The starting design is a 112-residue nanobody modelled against the ribonuclease P protein component of a Patescibacteria bacterium.

Target: MLPKKNRISRALFPLIITNNQTNHSLNMYMRVARLYSDETKNNTEESRFSFVIPKKAVKKAVSRNKLQREGYNIIQKNLTNIKQGYLIGFFFKKNISNISKAEIENEIIFLLNKARLFKLTQSSLGFRPPNHLEVKPPSGEITK

Starting design: EVQLVESGGGLVQAGGSLRLSCVASGIIDDDDIMAWYRQPPGNERDWVATILNTRTFYADSVKGRFTVSRDNAKNTLYLQMNSLEPEDTATYYCWDDERGIWGQGTLVTVSS

Structure prediction before any mutation:
Amino acid sequence: MLPKKNRISRALFPLIITNNQTNHSLNMYMRVARLYSDETKNNTEESRFSFVIPKKAVKKAVSRNKLQREGYNIIQKNLTNIKQGYLIGFFFKKNISNISKAEIENEIIFLLNKARLFKLTQSSLGFRPPNHLEVKPPSGEITK
Amino acid sequence: EVQLVESGGGLVQAGGSLRLSCVASGIIDDDDIMAWYRQPPGNERDWVATILNTRTFYADSVKGRFTVSRDNAKNTLYLQMNSLEPEDTATYYCWDDERGIWGQGTLVTVSS
């Protein structure tokens, strides 16, 4: 379970509602804010995360809490690879009571990568940036 | 047990200034995230300002008029409120984010 120190608290939550860039995936969107504009100070502050599941998306509180815990567990698994000094909020778009853990994880990783919030290159995380060019279509023989 | 006590509220004319204080009974330092909230009569508690280390953040409605600061040697959080408007009338609360505690509040009334 993600430690409380890595969660966005009451006094920090307003910061991700204003002055943020938003990235979208199928079932959620992500808002990001920097804690410091000075990169060296940013490196001294751990990133913090929140998962917001609105009542209209998932009616039962126990179901919302389960999804939130799943989100925190996914972040904890990746925490050492995520850049420090950010507030990162994930907001669920619609009823996702049937969404799998794998789908949630794939979307979180996609959003973090799109916002360039990983410390390492995307190839080490299973993504292939366009500049690699080593990925080819299946069987080149069919094309001829 | 750590407690927060706000003071400095009162009645002030529009355009005036007040300085609110929030004294903590325990030690606070730059790593503690602290904030001011306000609750207008009959309304929900609204965020006003947050201080984190050396950085300060403000609700749009108070930017340029309010300044949050702290004096760690005195375990005190401040809110300097300038150019007060009747809409600033509320009970102002100090919030210690690390400990998850509220102060008792101090009433600010701004008359036109």

Residues are numbered sequentially along each chain, not by an antibody scheme. Nothing here is measured in a lab: every structure and outcome is a computed prediction.

The binder sits against a target helix. Its framework residues Y37, W95 (CDR3) and W102 surround target R10, with Y37 hydrogen-bonding to the backbone. Binder T50 and D97 hydrogen-bond to the backbone of A11, and D97 also to S9. Binder I33 covers L12, W47 covers P14 and L15, and F57 meets L15. CDR2 residues L52, N53 and R55 lie along the target loop bearing L35 and Y36.

Each round edits the baseline, the best design so far. Edited positions always belong to the binder.

## Round 1: R55M and G100E

With R55M and G100E, is the complex predicted to be more or less stable?

Result: More stable, and both edits enter the baseline. In CDR2, M55 gives up arginine's hydrogen bond to the backbone of target L35 but still rests against L35 and Y36, neighbours that suit a nonpolar chain. In CDR3, E100 brushes the positively charged target K4, where glycine had no lasting contact. Either edit could account for the gain.

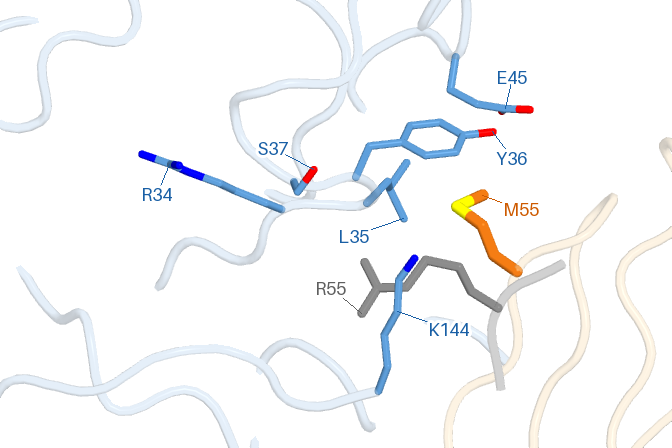
R55M near target L35, Y36, S37 and E45, with the old side chain gray, the new one orange and target residues blue. In every panel, a dashed line is a polar contact in that particular model; some don't hold up in repeat predictions, and the text doesn't count them.

## Round 2: F57M and D97Y

Do F57M and D97Y reduce the binder's predicted hold?

Result: Yes, greatly, and the variant cannot be placed reliably. The edits remove the CDR2 ring against target L15 and the CDR3 carboxylate bonded to S9 and A11. Either loss could matter.

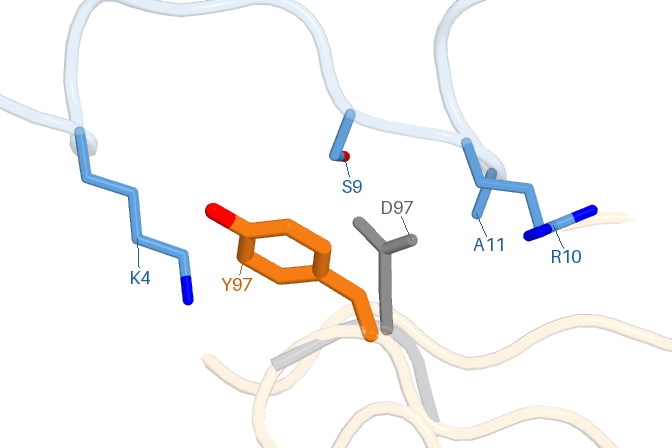
D97Y laid onto the earlier pose, beside target K4, S9, R10 and A11.

## Round 3: N53K

Is the N53K variant predicted to bind less well than the baseline?

Result: No, it binds better in the model and becomes the baseline. N53 in CDR2, by now hydrogen-bonded to target E45, gives way to a lysine that lies against E45 and forms a salt bridge. Pairing opposite charges probably explains the gain. Binder M55 also reaches E45, and F57 reaches L35.

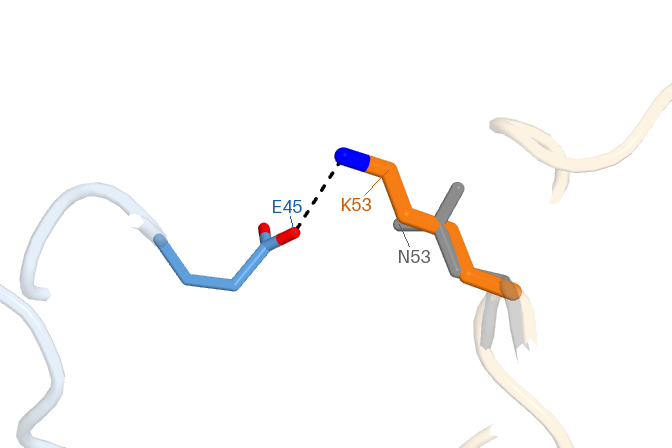
N53K beside target E45.

## Round 4: T54S

How does T54S rank against the baseline in predicted binding?

Result: About level, so T54 stays. Neither side chain at this CDR2 position keeps contact with the target, so the lost methyl group seems to matter little.

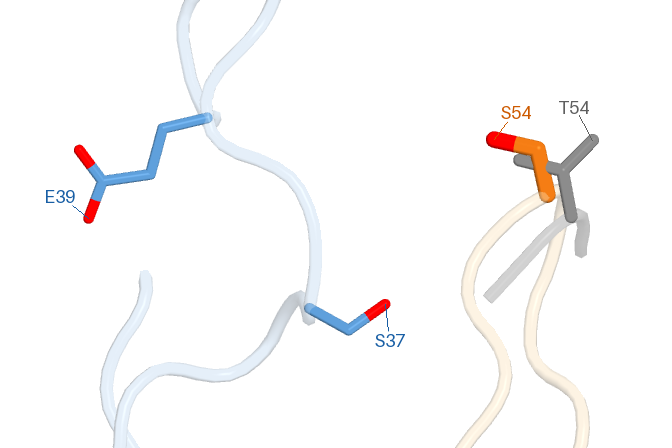
T54S near target S37 and E39.

## Round 5: T50L and W95D

Do T50L and W95D leave predicted affinity intact?

Result: No, it drops sharply. In CDR2, L50 meets target L12 and L15 but cannot make threonine's hydrogen bond to A11. In CDR3, D95 loses tryptophan's contact with R10, despite its complementary charge. Binder Y37 also lets go of R10, and E100 loses the salt bridge it has by now formed with K4. New contacts from I33 to A11 and from D97 to the R10 backbone evidently do not compensate.

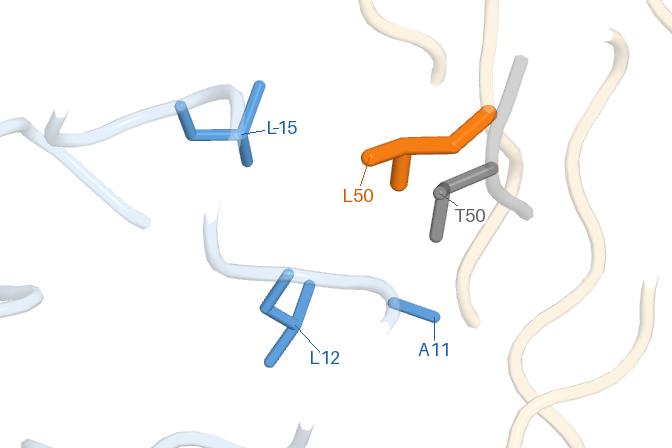
T50L among target A11, L12 and L15.

## Round 6: F57L and D97K

Would F57L and D97K make the modelled complex more or less stable?

Result: Less stable, and the binder sits differently. Position 57 moves from target L15 and L35 to P14. K97 leaves S9 and A11 for L12, Y36 and a hydrogen bond to the L35 backbone. Reversing the charge may dislodge this anchor, though F57L could contribute.

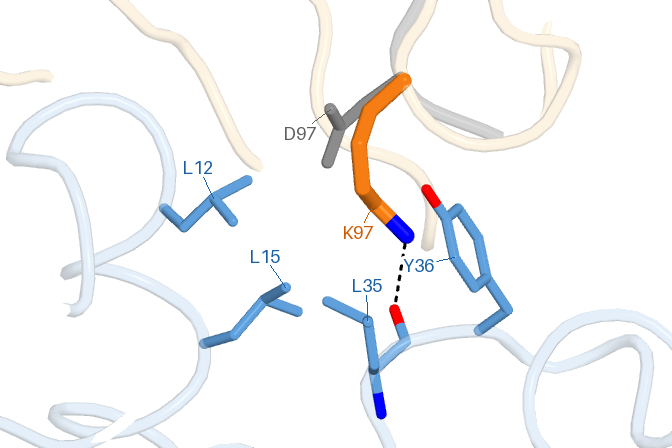
D97K with target L12, L15, L35 and Y36, the old binder laid onto the new pose.

## Round 7: D30R and D31R

Do D30R and D31R weaken the predicted hold?

Result: No, it becomes firmer, and both are carried forward. Neither CDR1 position has a lasting target contact before or after. Binder L52 regains a contact with L35 that had lapsed, but the contacts do not explain how these edits help.

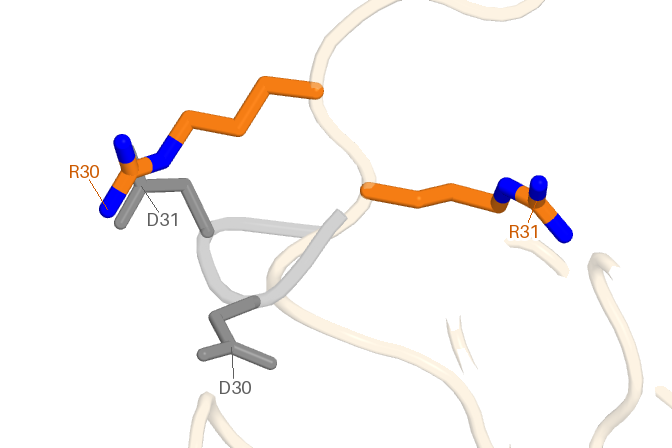
D30R and D31R, the old binder laid onto the new pose, with no target residue close enough to draw.

## Round 8: M55Y and D97L

Is the variant with M55Y and D97L expected to bind less well?

Result: Yes, far less well, with no dependable placement. Leucine cannot make the side-chain hydrogen bonds of D97 at target S9 and A11. Tyrosine may also fit poorly where flexible M55 follows L35, Y36, S37 and E45.

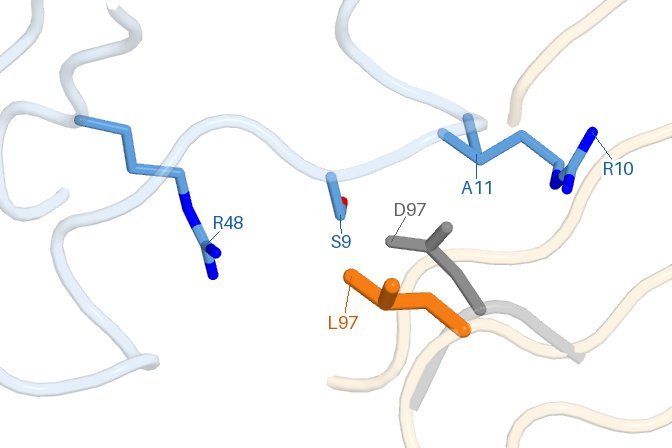
D97L laid onto the earlier pose, near target S9, R10, A11 and R48.

## Round 9: I33L and F57L

Where do I33L and F57L place the design in predicted binding?

Result: Below the baseline. In CDR1, L33 keeps target L12 and adds A11. L57 keeps L15 but loses L35, and binder W47 slips off L15. The smaller residue at 57 may cover this hydrophobic patch less well, though the edits are not separated.

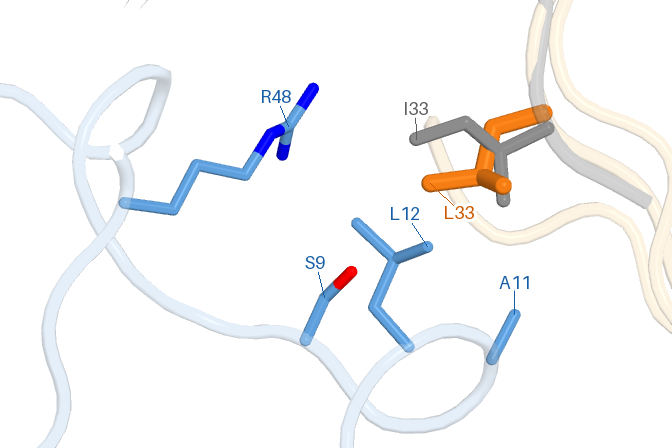
I33L near target S9, A11, L12 and R48.

## Round 10: T50H

Does predicted affinity survive T50H intact?

Result: No, it falls steeply, and the model finds no trustworthy pose. Threonine fits against target A11 and hydrogen-bonds to its backbone. Histidine, like the earlier leucine, is probably too large to do the same.

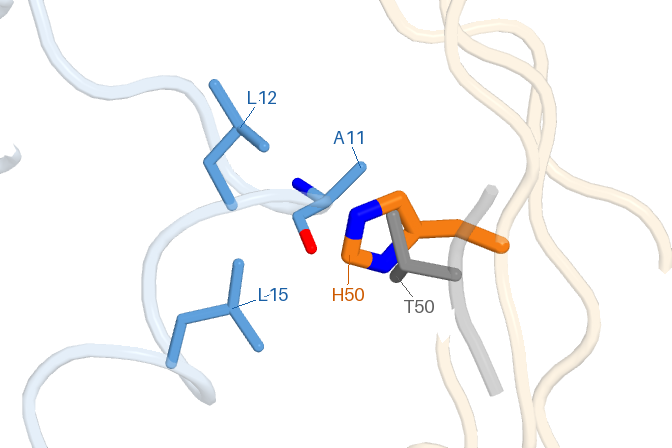
T50H beside target A11, L12 and L15.

## Round 11: L52V

With L52V, is the predicted complex more or less stable?

Result: About equally stable, so L52 stays. Valine still rests against target L35, suggesting that a shorter hydrophobic side chain suffices at this CDR2 position.

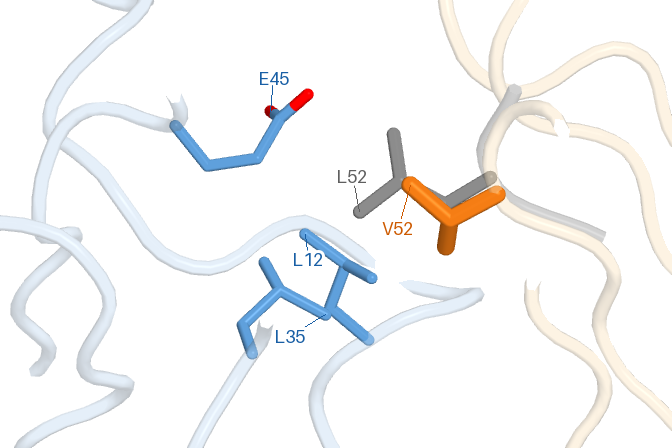
L52V near target L12, L35 and E45.

## Round 12: I33E and M55F

Do I33E and M55F loosen the modelled hold?

Result: Yes, by a wide margin. E33 keeps target L12 and gains a salt bridge with R48 and a hydrogen bond to S9, while binder D97 loses its own bond to S9. F55 retains only Y36 of methionine's partners. Competition between the acids, a poorly fitting ring, or both may outweigh the new salt bridge.

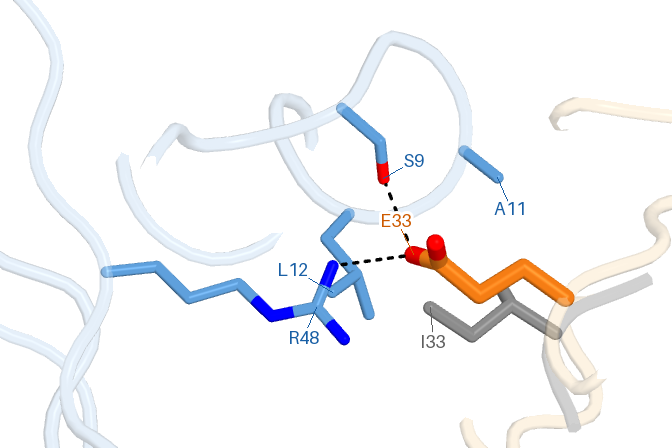
I33E with target S9, A11, L12 and R48.

## Round 13: K53L and T54E

Is the variant with K53L and T54E predicted to bind less well?

Result: Yes, less well. L53 still touches target E45 but cannot form the salt bridge, a likely cost given round 3. T54 only grazes E39, and E54 makes no lasting contact, perhaps repelled by this acidic loop.

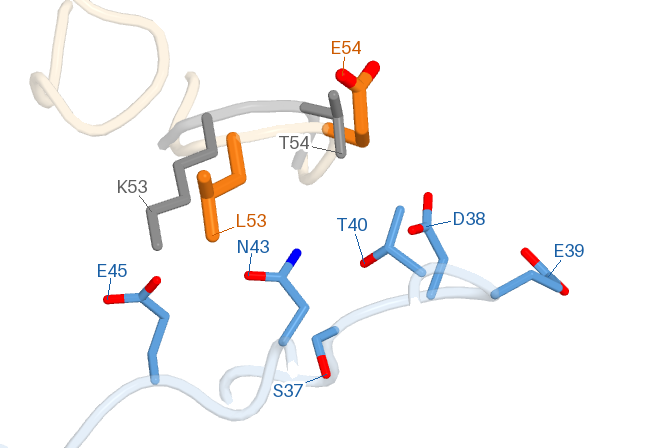
K53L and T54E beside target S37, D38, E39 and E45.

## Round 14: F57Y and D97E

How does the variant with F57Y and D97E rank in predicted binding?

Result: Below the baseline. Y57 keeps target L15 but loses L35. E97 preserves the hydrogen bonds to S9 and A11 and adds one to the R10 backbone, yet no longer nestles against A11. The extra length or the new hydroxyl may spoil the fit.

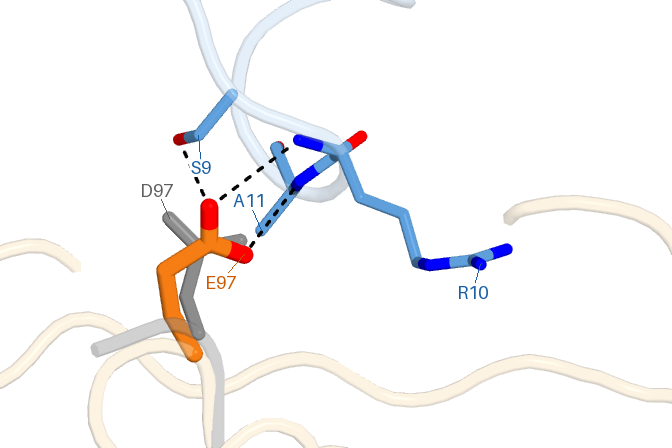
D97E beside target S9, R10 and A11.

## Round 15: D97S

Does D97S preserve predicted affinity?

Result: No, it drops. Serine loses the hydrogen bonds to target S9 and A11, only skimming those residues and K4. Binder K53 also lies less closely against E45, and M55 leaves S37. This lone edit shows that D97 matters, probably through its carboxylate and reach.

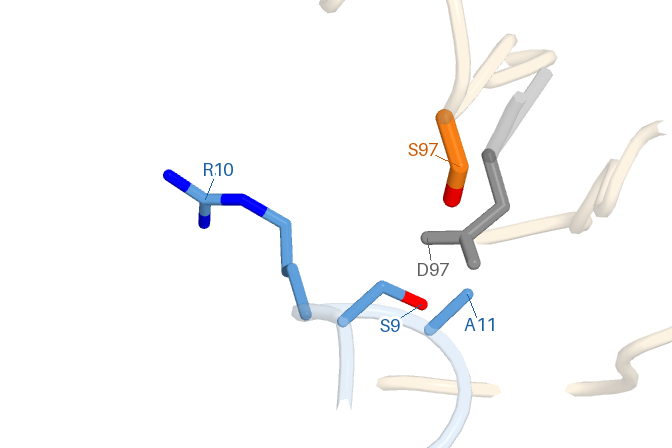
D97S beside target S9, R10 and A11.

## Round 16: A35V and D97E

Would A35V and D97E raise or lower the complex's computed stability?

Result: They lower it greatly. In CDR1, V35 presses against target A11, which alanine only grazes. E97 keeps the bond to S9 but loses that to A11. Binder L52 gains E45, but Y37 loses its bond to R10, W102 leaves R10, and T50 sits less snugly on A11. Valine may crowd the helix, although it is not tested alone.

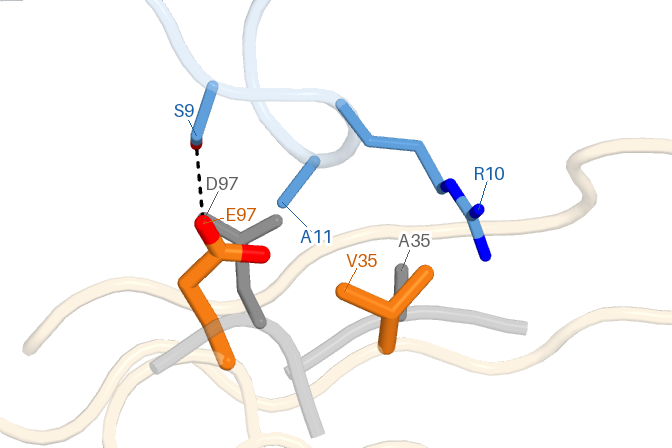
D97E and A35V around target S9, R10 and A11.

## Round 17: D97E and E100Y

Do D97E and E100Y reduce the predicted hold?

Result: Yes, it is reduced. E97 bonds to the backbone of target R10 and A11 but loses the bond to S9. Y100 trades the K4 salt bridge for a glancing touch on R10, and binder L52 leaves L35. Either edit could be responsible.

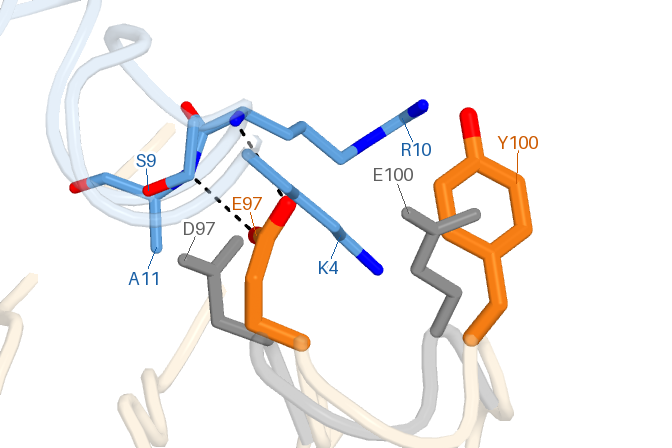
D97E and E100Y near target K4, S9, R10 and A11.

## Round 18: L52S

Is the L52S variant expected to bind less well than the baseline?

Result: Yes, less well. Serine scarcely reaches target L35, and neighbouring binder K53 loses E45, salt bridge included. Since valine is tolerated, hydrophobic bulk here probably both covers L35 and steadies the loop.

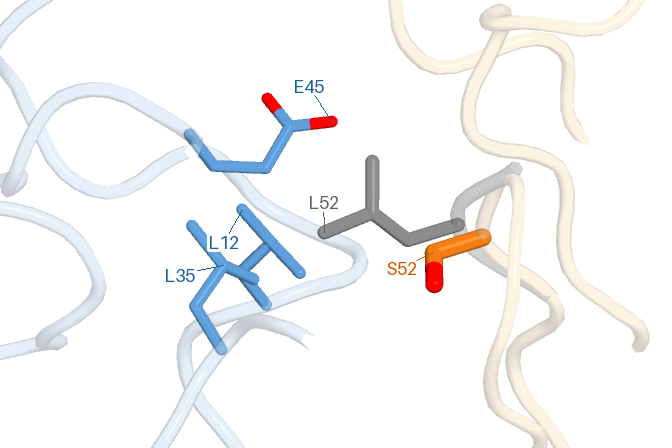
L52S near target L12, L35 and E45.

## The overall best design

The best design comes from round 7 and carries D30R, D31R, N53K, R55M and G100E. It is predicted to bind far better than the start, with a confidently modelled interface.

Final design: EVQLVESGGGLVQAGGSLRLSCVASGIIDRRDIMAWYRQPPGNERDWVATILKTMTFYADSVKGRFTVSRDNAKNTLYLQMNSLEPEDTATYYCWDDEREIWGQGTLVTVSS

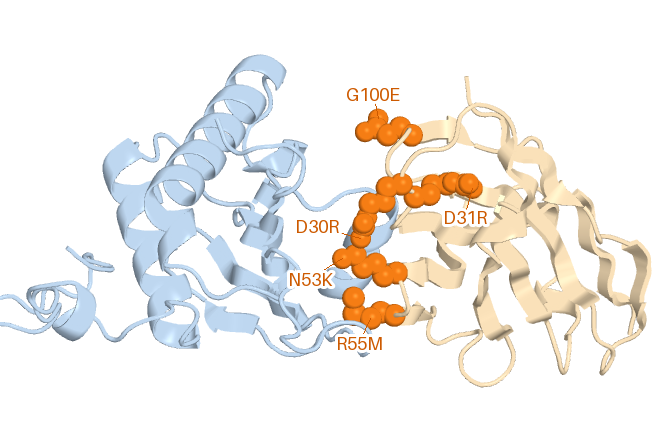
The whole final complex, target pale blue and binder pale orange, with side chains that differ from the start as orange spheres.

## What this target wants

At the target's S9 to A11 stretch, the predictions favor a close fit: aspartate at binder position 97, small, hydrogen-bonding threonine at 50, and the aromatic Y37, W95 and W102 around R10. Every variant replacing D97 fares worse, even with glutamate, though only serine is tried alone.

Over target L12, P14, L15 and L35, they favor hydrophobic cover from binder I33, W47, F57, M55 and leucine or valine at 52. At the edges they favor complementary charges, with K53 facing target E45 and, less certainly, E100 facing K4. Arginines at 30 and 31 help as a pair, for no evident reason.

The predictions argue against bulk at 50, serine at 52 and losing the charge at 53. On the evidence of paired edits only, they also discourage valine at 35, an acid at 33 or 95, rings at 55 and replacing F57.